Fitting a minibinder to a DjlA N-terminal domain

How does a small helical protein hold on to a surface where aromatic rings sit among charged side chains and exposed backbone? It has to cover the greasy parts while giving polar groups partners to replace the water they lose. That is the problem posed by this target, a co-chaperone DjlA N-terminal domain-containing protein from a Deltaproteobacteria bacterium.

Target sequence: MNPTKGGDRGEAERVIALMVLAAWADGRVEGSEAFAIQRLVSANPLLAHLRPISAIADETRERLREKGMDACLAEACAALPDRTYRELAFQCCAKVMGADRVFPVEEESVLRKLQGLLGLESGDAERLLVLATR

Starting binder, 80 residues: ERFDADDVIDLFEIYDGLNELGEASQDHFSENPGEDGELDGLERTAEAYFAANPTPETRPIRRRVRRIFARIRRRLARRR

Co-folded model of the target and the binder:
């Protein structure tokens, strides 16, 4: 009943890719966002990964150049079958985007797309957002 | 500071290099985060770690990290 292949490590990499995409939403990254990604990945055993973060980020950049933001978000979210990882992705992206304290505009654009793509109901998304901002 | 994609990849390469040194390096950066988003703060924290840990394992990584910082700074300077 757990159809995921590659286990938690594959989904961890997709969550990391989503955090990178969220930070690149407007074409550049604030330093605080890059540092937040590193801290979140280091602190959470569910985000253990086999490839270096730089390799994951470089691949994400190339896909972003090839396909655009919306396609990259959809591809990564479609590769997250585990609900735990889908919720983690949403929470982590919210934390990264809130790292600079200018939250509302960036949050609404990317987080709303993520909620839909991750299949999260409004109540769950609100709960996860509250946890990300605490 | 705002970073372009090349800068971000380089920042992650710095962290990947430091993570190769194990949990002591990761703990050091957790305890000494520096200023949020400041390249100078990250560089200072990294150099403090290398100064405290001058071993054969850290020496080539220190060289690589220094080179990456220089590359980021050159790129930032060109954008002025």
């Amino acid at each position: 009943m757990n159809p995921t292949k590659g286990g938690d490590r594959g989904e961890a990499e997709r969550v990391i890719a989503l955090m990178v995409l969220a930070a690149w939403a407007d074409g550049r990254v604030e330093g605080s966002e890059a540092f937040a990604i590193q801290r979140l990945v280091s602190a959470n055993p569910l985000l253990a990964h086999l490839r270096p973060i730089s390799a994951i980020a470089d691949e994400t950049r190339e896909r972003l150049r090839e396909k655009g933001m919306d396609a990259c978000l959809a591809e990564a979210c479609a590769a997250l079958p585990d609900r735990t990882y889908r919720e983690l992705a949403f929470q982590c992206c919210a934390k990264v985007m809130g790292a600079d304290r200018v939250f509302p505009v960036e949050e609404e654009s990317v987080l709303r797309k993520l909620q839909g793509l991750l299949g999260l109901e409004s109540g769950d998304a609100e709960r996860l957002l509250v946890l990300a901002t605490r | 500071e705002r970073f372009d994609a090349d800068d971000v990849i380089d920042l992650f390469e710095i962290y990947d290099g430091l993570n190769e040194l194990g949990e002591a390096s990761q703990d050091h950066f957790s305890e000494n985060p520096g200023e949020d988003g400041e390249l100078d703060g990250l560089e200072r924290t990294a150099e403090a770690y290398f100064a405290a840990n001058p071993t054969p394992e850290t020496r080539p990584i220190r060289r690589r990290v220094r080179r990456i910082f220089a590359r980021i700074r050159r790129r930032l300077a060109r954008r002025r």

All structures here are predicted, and every change in binding is a model's estimate, not a measurement.

At the start, the binder's first helix lies across the target from Trp24 and Arg61 to Phe35 and Gln38, with its opening loop beside target Glu30. A script makes each variant from the incumbent, the best design so far. Replacements always refer to the binder.

The first variant is L42I, in the third helix, where leucine rests against target Phe35. The modelled interface improves, and Ile42 is carried forward. The isoleucine has no lasting contact with the target, so the contacts do not explain the gain.

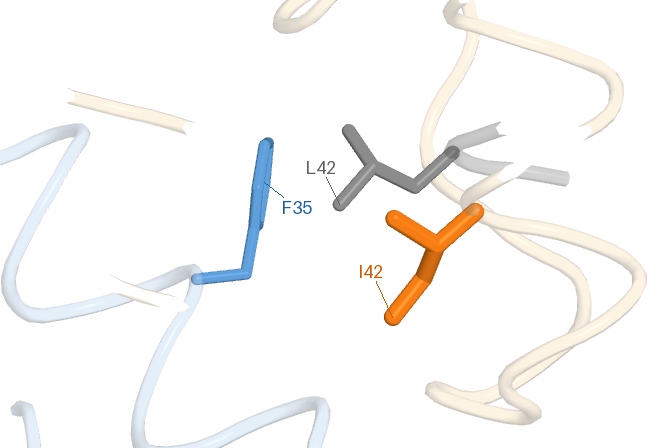
L42I beside target Phe35, with the old side chain in gray, the new one in orange and target residues in blue. Throughout, dashed lines are the polar contacts of just the one model drawn; the text counts only contacts that most of the models share.

Next come A5I and V8S in the first helix. Ala5 touches target Trp24 and Arg61, and Val8 touches Trp24 and Val29. The pair is predicted to boost binding and joins the incumbent. Ile5 meets the same partners with more hydrocarbon, while Ser8 hydrogen-bonds to Trp24 and stays against Val29. Binder Asp6 also gains a salt bridge to target Arg65. Either replacement, or both, could be responsible.

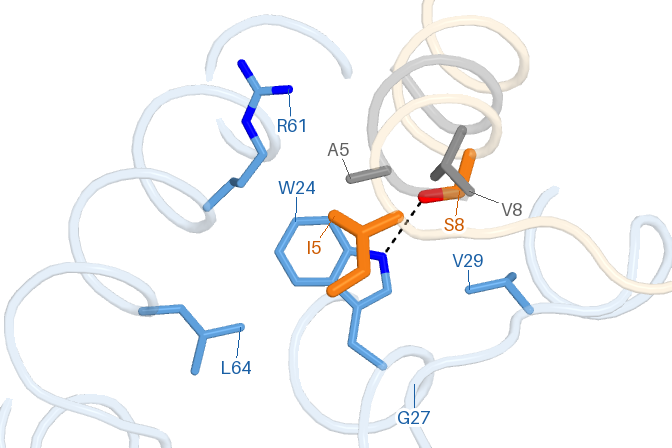
A5I and V8S with target Trp24, Val29 and Arg61.

L11P, Y15M and S30R arrive together. Leu11 lies against target Ala34, Tyr15 covers Ala34, Phe35 and Gln38, and Ser30 grazes Phe35 and Arg39. Predicted binding diminishes sharply, and the binder cannot be placed reliably. Proline inside the first helix is a natural suspect because it lacks a backbone amide hydrogen, though its effect is not isolated.

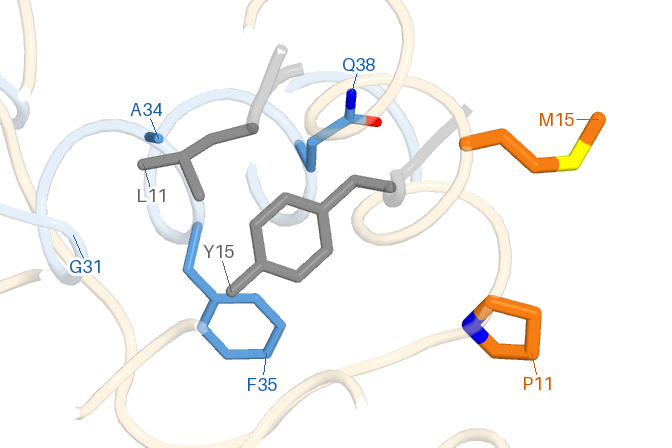
Y15M and L11P laid onto the earlier pose, near target Ala34, Phe35 and Gln38.

I5A trims the isoleucine lying against target Trp24 and Arg61 back to alanine. The modelled interface deteriorates severely, leaving no trustworthy arrangement. Alanine was workable alongside the original Val8, so bulk at position 5 appears important at least once position 8 is a serine.

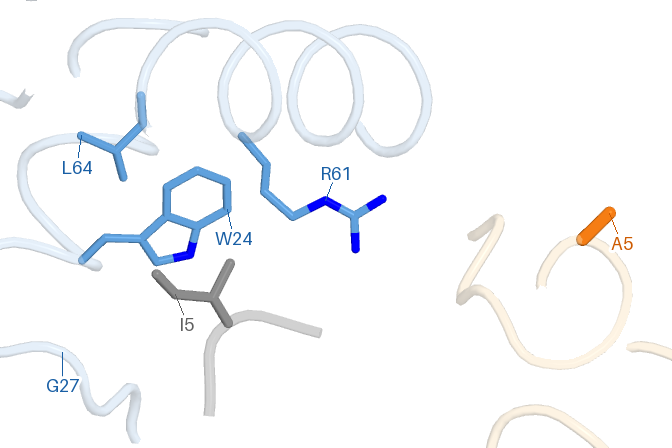
I5A laid onto the earlier pose, near target Trp24 and Arg61.

E13R reverses the charge of a first-helix residue that only brushes target Ser54. It is predicted to diminish binding greatly. The arginine sits more fully against Ser54, which does not account for the loss.

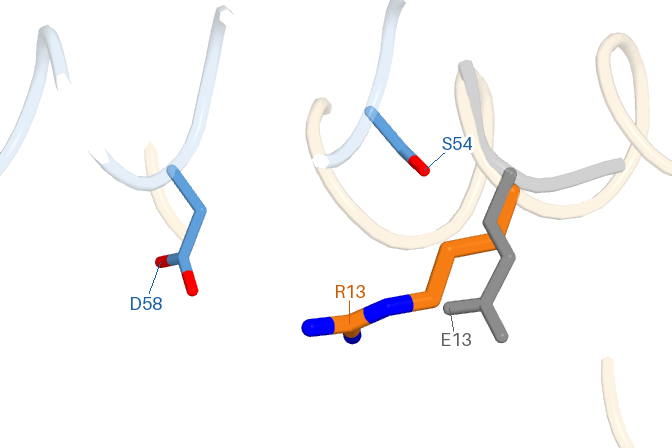
E13R with target Ser54 and Asp58.

Another variant combines E1A, F3Y, I9V and Y15L. In the opening loop, Glu1 skims target Val29 through Gly31, while Phe3 rests on Gly31 and shares a backbone hydrogen bond with Val29. Ile9 contacts target Trp24, Ala57 and Arg61, and Tyr15 covers Ala34, Phe35 and Gln38. The modelled interface deteriorates. All these partners are retained, and Val9 adds target Asp58, so any cause probably lies in finer details of fit.

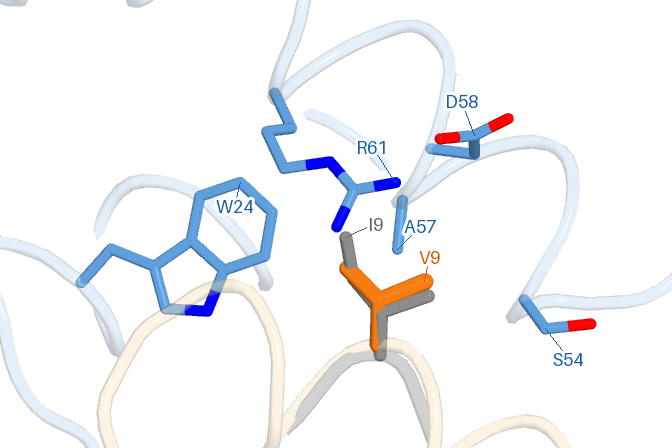
I9V with target Trp24, Ala57, Asp58 and Arg61.

E1L, F3D, I5L and D36S alter two close contacts, Phe3 with target Val29 and Gly31 and Ile5 with target Trp24 and Arg61. Glu1 and Asp36 make only glancing contact, the latter with target Ser32. The set is predicted to diminish binding drastically, and no dependable pose emerges. Exchanging a ring for a charge or reshaping position 5 could each contribute.

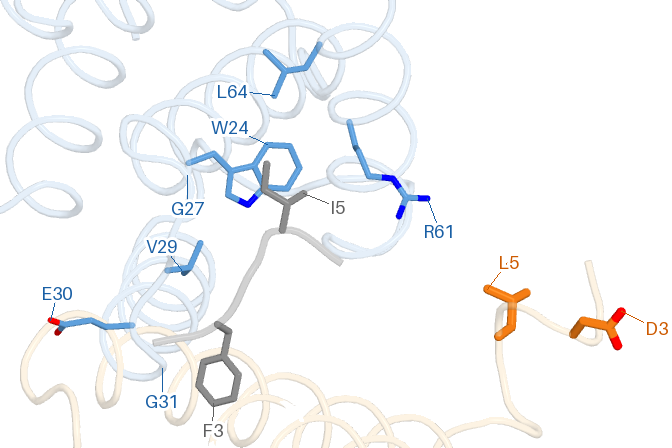
F3D and I5L laid onto the earlier pose, near target Trp24, Val29, Glu30 and Arg61.

F3Y now appears alone, adding a hydroxyl to the ring on target Gly31. The modelled interface deteriorates sharply, although Tyr3 keeps both that contact and the backbone bond to target Val29. The hydroxyl may be hard to accommodate. The earlier combination containing F3Y lost less, which suggests that its cost depends on the surrounding sequence.

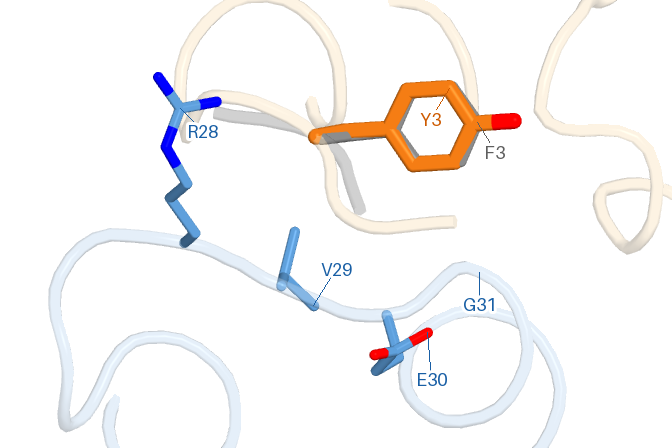
F3Y with target Arg28, Val29, Glu30 and Gly31.

R2K, Y15T and D16L span the site. Arg2 lies along target Arg28 and Glu30, and Tyr15 covers the patch around target Phe35. Asp16 hydrogen-bonds to target Gln38 and Ser54 and to the backbone of Ile53 and Ser54. A large drop in binding is predicted. Lys2 gains a salt bridge to target Asp26 and Thr15 a hydrogen bond to Gln38, but Leu16 merely touches target Pro52. Aspartate suits the free backbone amides at the start of a helix, and losing those bonds is a plausible cause.

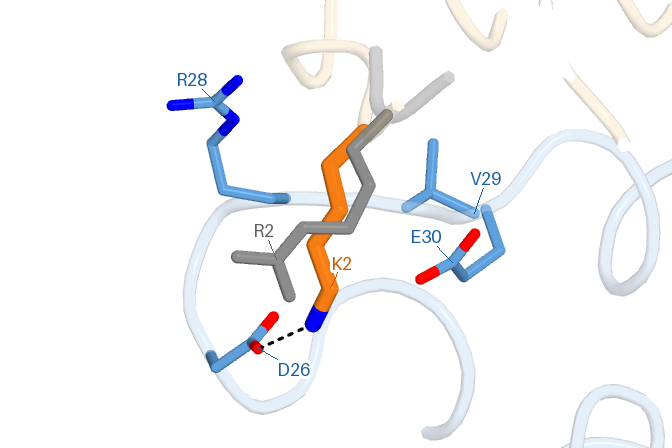
R2K with target Asp26, Arg28, Val29 and Glu30.

I5A returns with N19D and F29L. Besides the contact of Ile5 with target Trp24 and Arg61, this involves the hydrogen bond from Asn19 to target Gln38 and the ring of Phe29 on target Phe35. The modelled interface deteriorates badly, with no reliable placement. I5A did the same alone, so little can be learned about its companions.

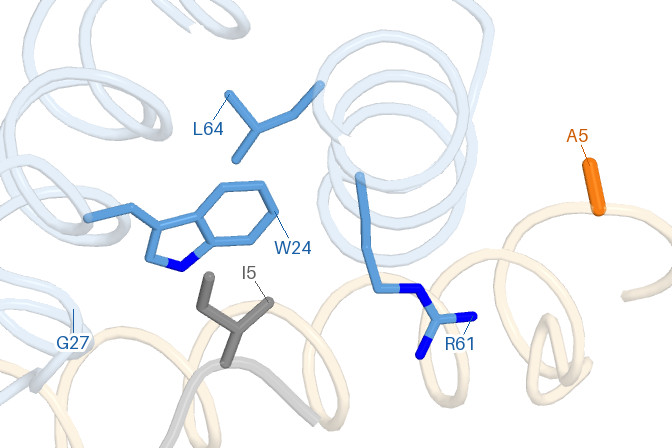
I5A from this combination laid onto the earlier pose, near target Trp24 and Arg61.

D27N, S30F and G37H change the second helix and the loop after it. Asp27 has no stable contact, Ser30 grazes target Phe35 and Arg39, and Gly37 skims target Gly31 and Ser32. This variant is predicted to boost binding and becomes the incumbent. Phe30 spreads across target Phe35, Gln38, Arg39 and Ser42, while His37 meets Gly31, Ser32 and Phe35. Asn27 stays uninvolved. The two rings probably fill space that the small residues left open, though neither is tested alone.

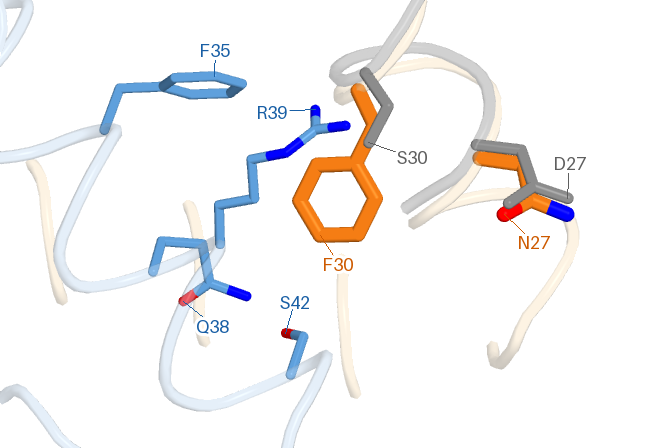
S30F and D27N with target Phe35, Gln38, Arg39 and Ser42.

The next replacements are F3M, D4N, E13L and R79Y. Phe3 holds target Val29 and Gly31, Asp4 brushes Gly27 and Arg28, and Glu13 touches Ser54. Arg79, in the fourth helix, sits near the like-charged target Arg28. Predicted binding diminishes steeply. Met3 keeps the backbone bond but leaves Gly31, and binder Glu1 and Arg2 lose bonds to the target. A loosened opening loop may outweigh any relief from charge repulsion.

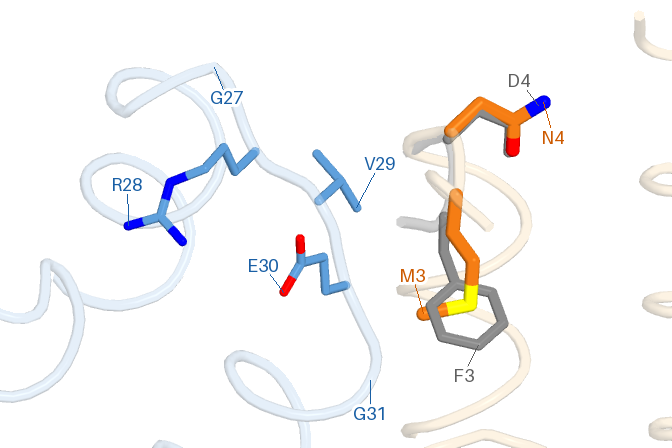
F3M and D4N with target residues Gly27 through Gly31.

E13R is tried again, with F29L and E43D. Glu13 rests on target Ser54, Phe29 now only grazes target Phe35, and Glu43 has no regular partner. The modelled interface is essentially unchanged, so the incumbent stays. Arg13 forms a salt bridge with target Asp58 but approaches the positive Arg61, and Leu29 settles against Phe35. That bridge was absent when E13R came alone, so arginine's effect seems to depend on its setting.

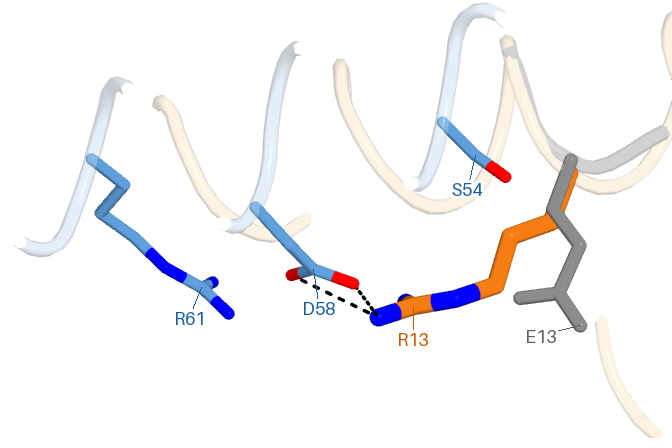
E13R with target Ser54, Asp58 and Arg61.

R2K, D6R, N19S and R79K all concern polar residues. Arg2 forms salt bridges with target Asp26 and Glu30, as Asp6 does with target Arg61 and Arg65. Asn19 bonds to target Gln38, and Arg79 lies near Arg28. The modelled interface deteriorates heavily, and the binder adopts a different pose. Lys2 and Arg6 have no steady partners, Ser19 brushes target Arg39, and Lys79 meets target Asp8. Placing a positive charge opposite two arginines is the likeliest trigger.

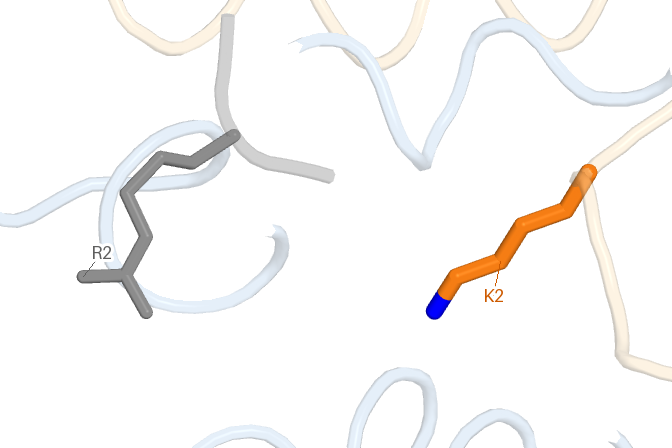
R2K with the old binder laid onto the new pose, where no target residue is close enough to draw.

E1K, D6N, I9L and F30M follow. Glu1 shares a backbone bond with target Gly31, and Asp6 pairs with Arg61 and Arg65. Ile9 sits against target Trp24, Ala57 and Arg61, and Phe30 covers the Phe35 patch. Binding is predicted to diminish greatly, with no credible pose. A lost negative charge and a lost ring are both candidates, but their effects cannot be separated.

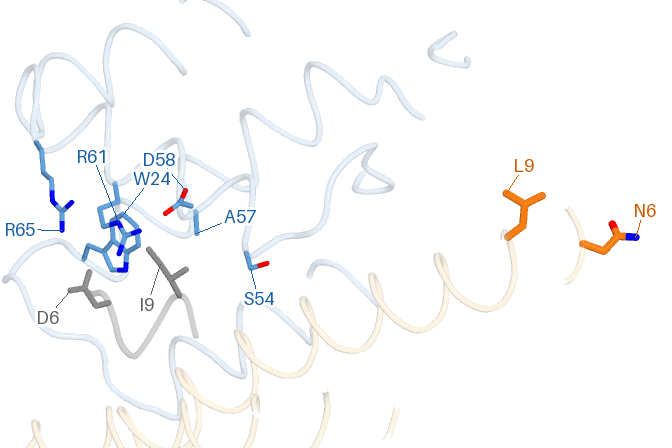
I9L and D6N laid onto the earlier pose, near target Trp24, Ala57, Arg61 and Arg65.

R2Y puts an aromatic ring in place of the arginine that bridges target Asp26 and Glu30 and lies along Arg28. The modelled interface deteriorates drastically, and the binder's position becomes uncertain. Tyrosine is large but neutral, so size apparently cannot substitute for arginine's charge and shape.

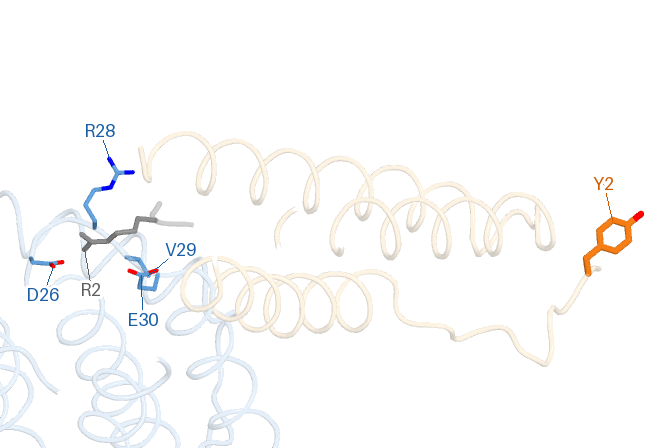
R2Y laid onto the earlier pose, near target Asp26, Arg28 and Glu30.

R2P exchanges the same bridging arginine for proline. Predicted binding again diminishes sharply, without a convincing pose. Proline restricts the backbone, but the simplest reading of both results is that the salt bridges matter.

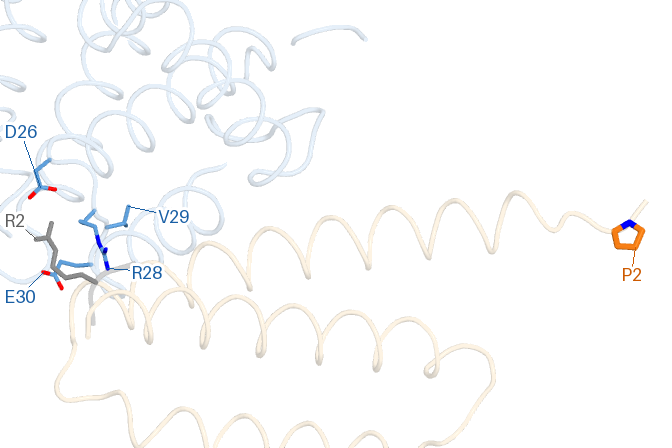
R2P laid onto the earlier pose, near target Asp26, Arg28 and Glu30.

F12Y, E13R, N19V and P33M involve the first two helices. Phe12 sits among target Val20, Ala34, Ile37, Ile53, Ser54 and Ala57. Glu13 touches target Ser54, Asn19 bonds to Gln38, and Pro33 rests on Phe35. The modelled interface improves, and all four are kept. Tyr12 trades Val20 for Gln38, and Arg13 again bridges to target Asp58 close to Arg61. Val19 leaves the interface, while Met33 stays on Phe35. The salt bridge may help, but it also appeared in a variant with no net gain, so the other replacements may well contribute.

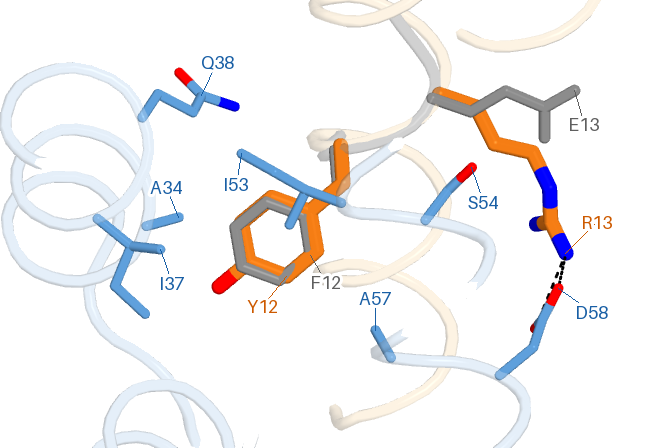
F12Y and E13R with target Ile37, Gln38, Ile53, Ser54 and Asp58.

This variant is the best overall and is predicted to bind far better than the start. It carries A5I, V8S, F12Y, E13R, N19V, D27N, S30F, P33M, G37H and L42I.

Final sequence: ERFDIDDSIDLYRIYDGLVELGEASQNHFFENMGEDHELDGIERTAEAYFAANPTPETRPIRRRVRRIFARIRRRLARRR

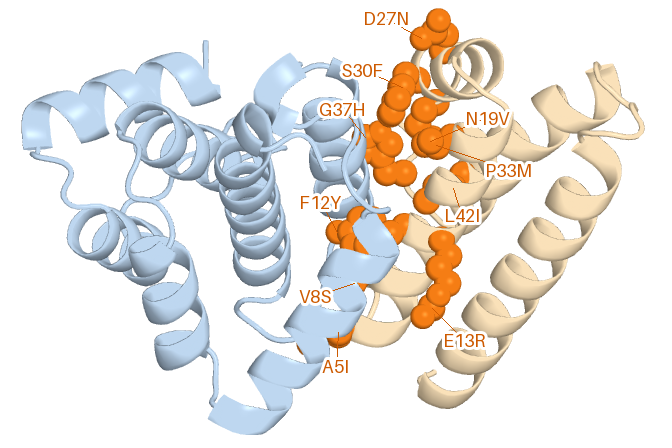
The final complex, with the target in pale blue, the binder in pale orange and side chains that differ from the start as orange spheres.

The predictions favor a binder whose first helix lays a mostly hydrophobic stripe on this target: isoleucines at 5 and 9 against target Trp24, a serine at 8 hydrogen-bonding to it, and aromatic rings at 12 and 15 near target Gln38 and Ile53. They also favor large side chains at binder positions 30, 33 and 37, gathered around target Phe35.

Around that core, they favor matched polar groups: binder Arg2 with target Asp26 and Glu30, Asp6 facing target Arg61, and Asp16 at the backbone of target Ile53 and Ser54. Arginine at 13 is acceptable only in some settings. The clearest things to avoid, each tested alone, are tyrosine or proline at 2, tyrosine in place of Phe3, and alanine at 5 alongside Ser8. Removing the acids at 6 or 16, or putting proline in the first helix, also looks unfavorable, though that evidence comes only from combined replacements.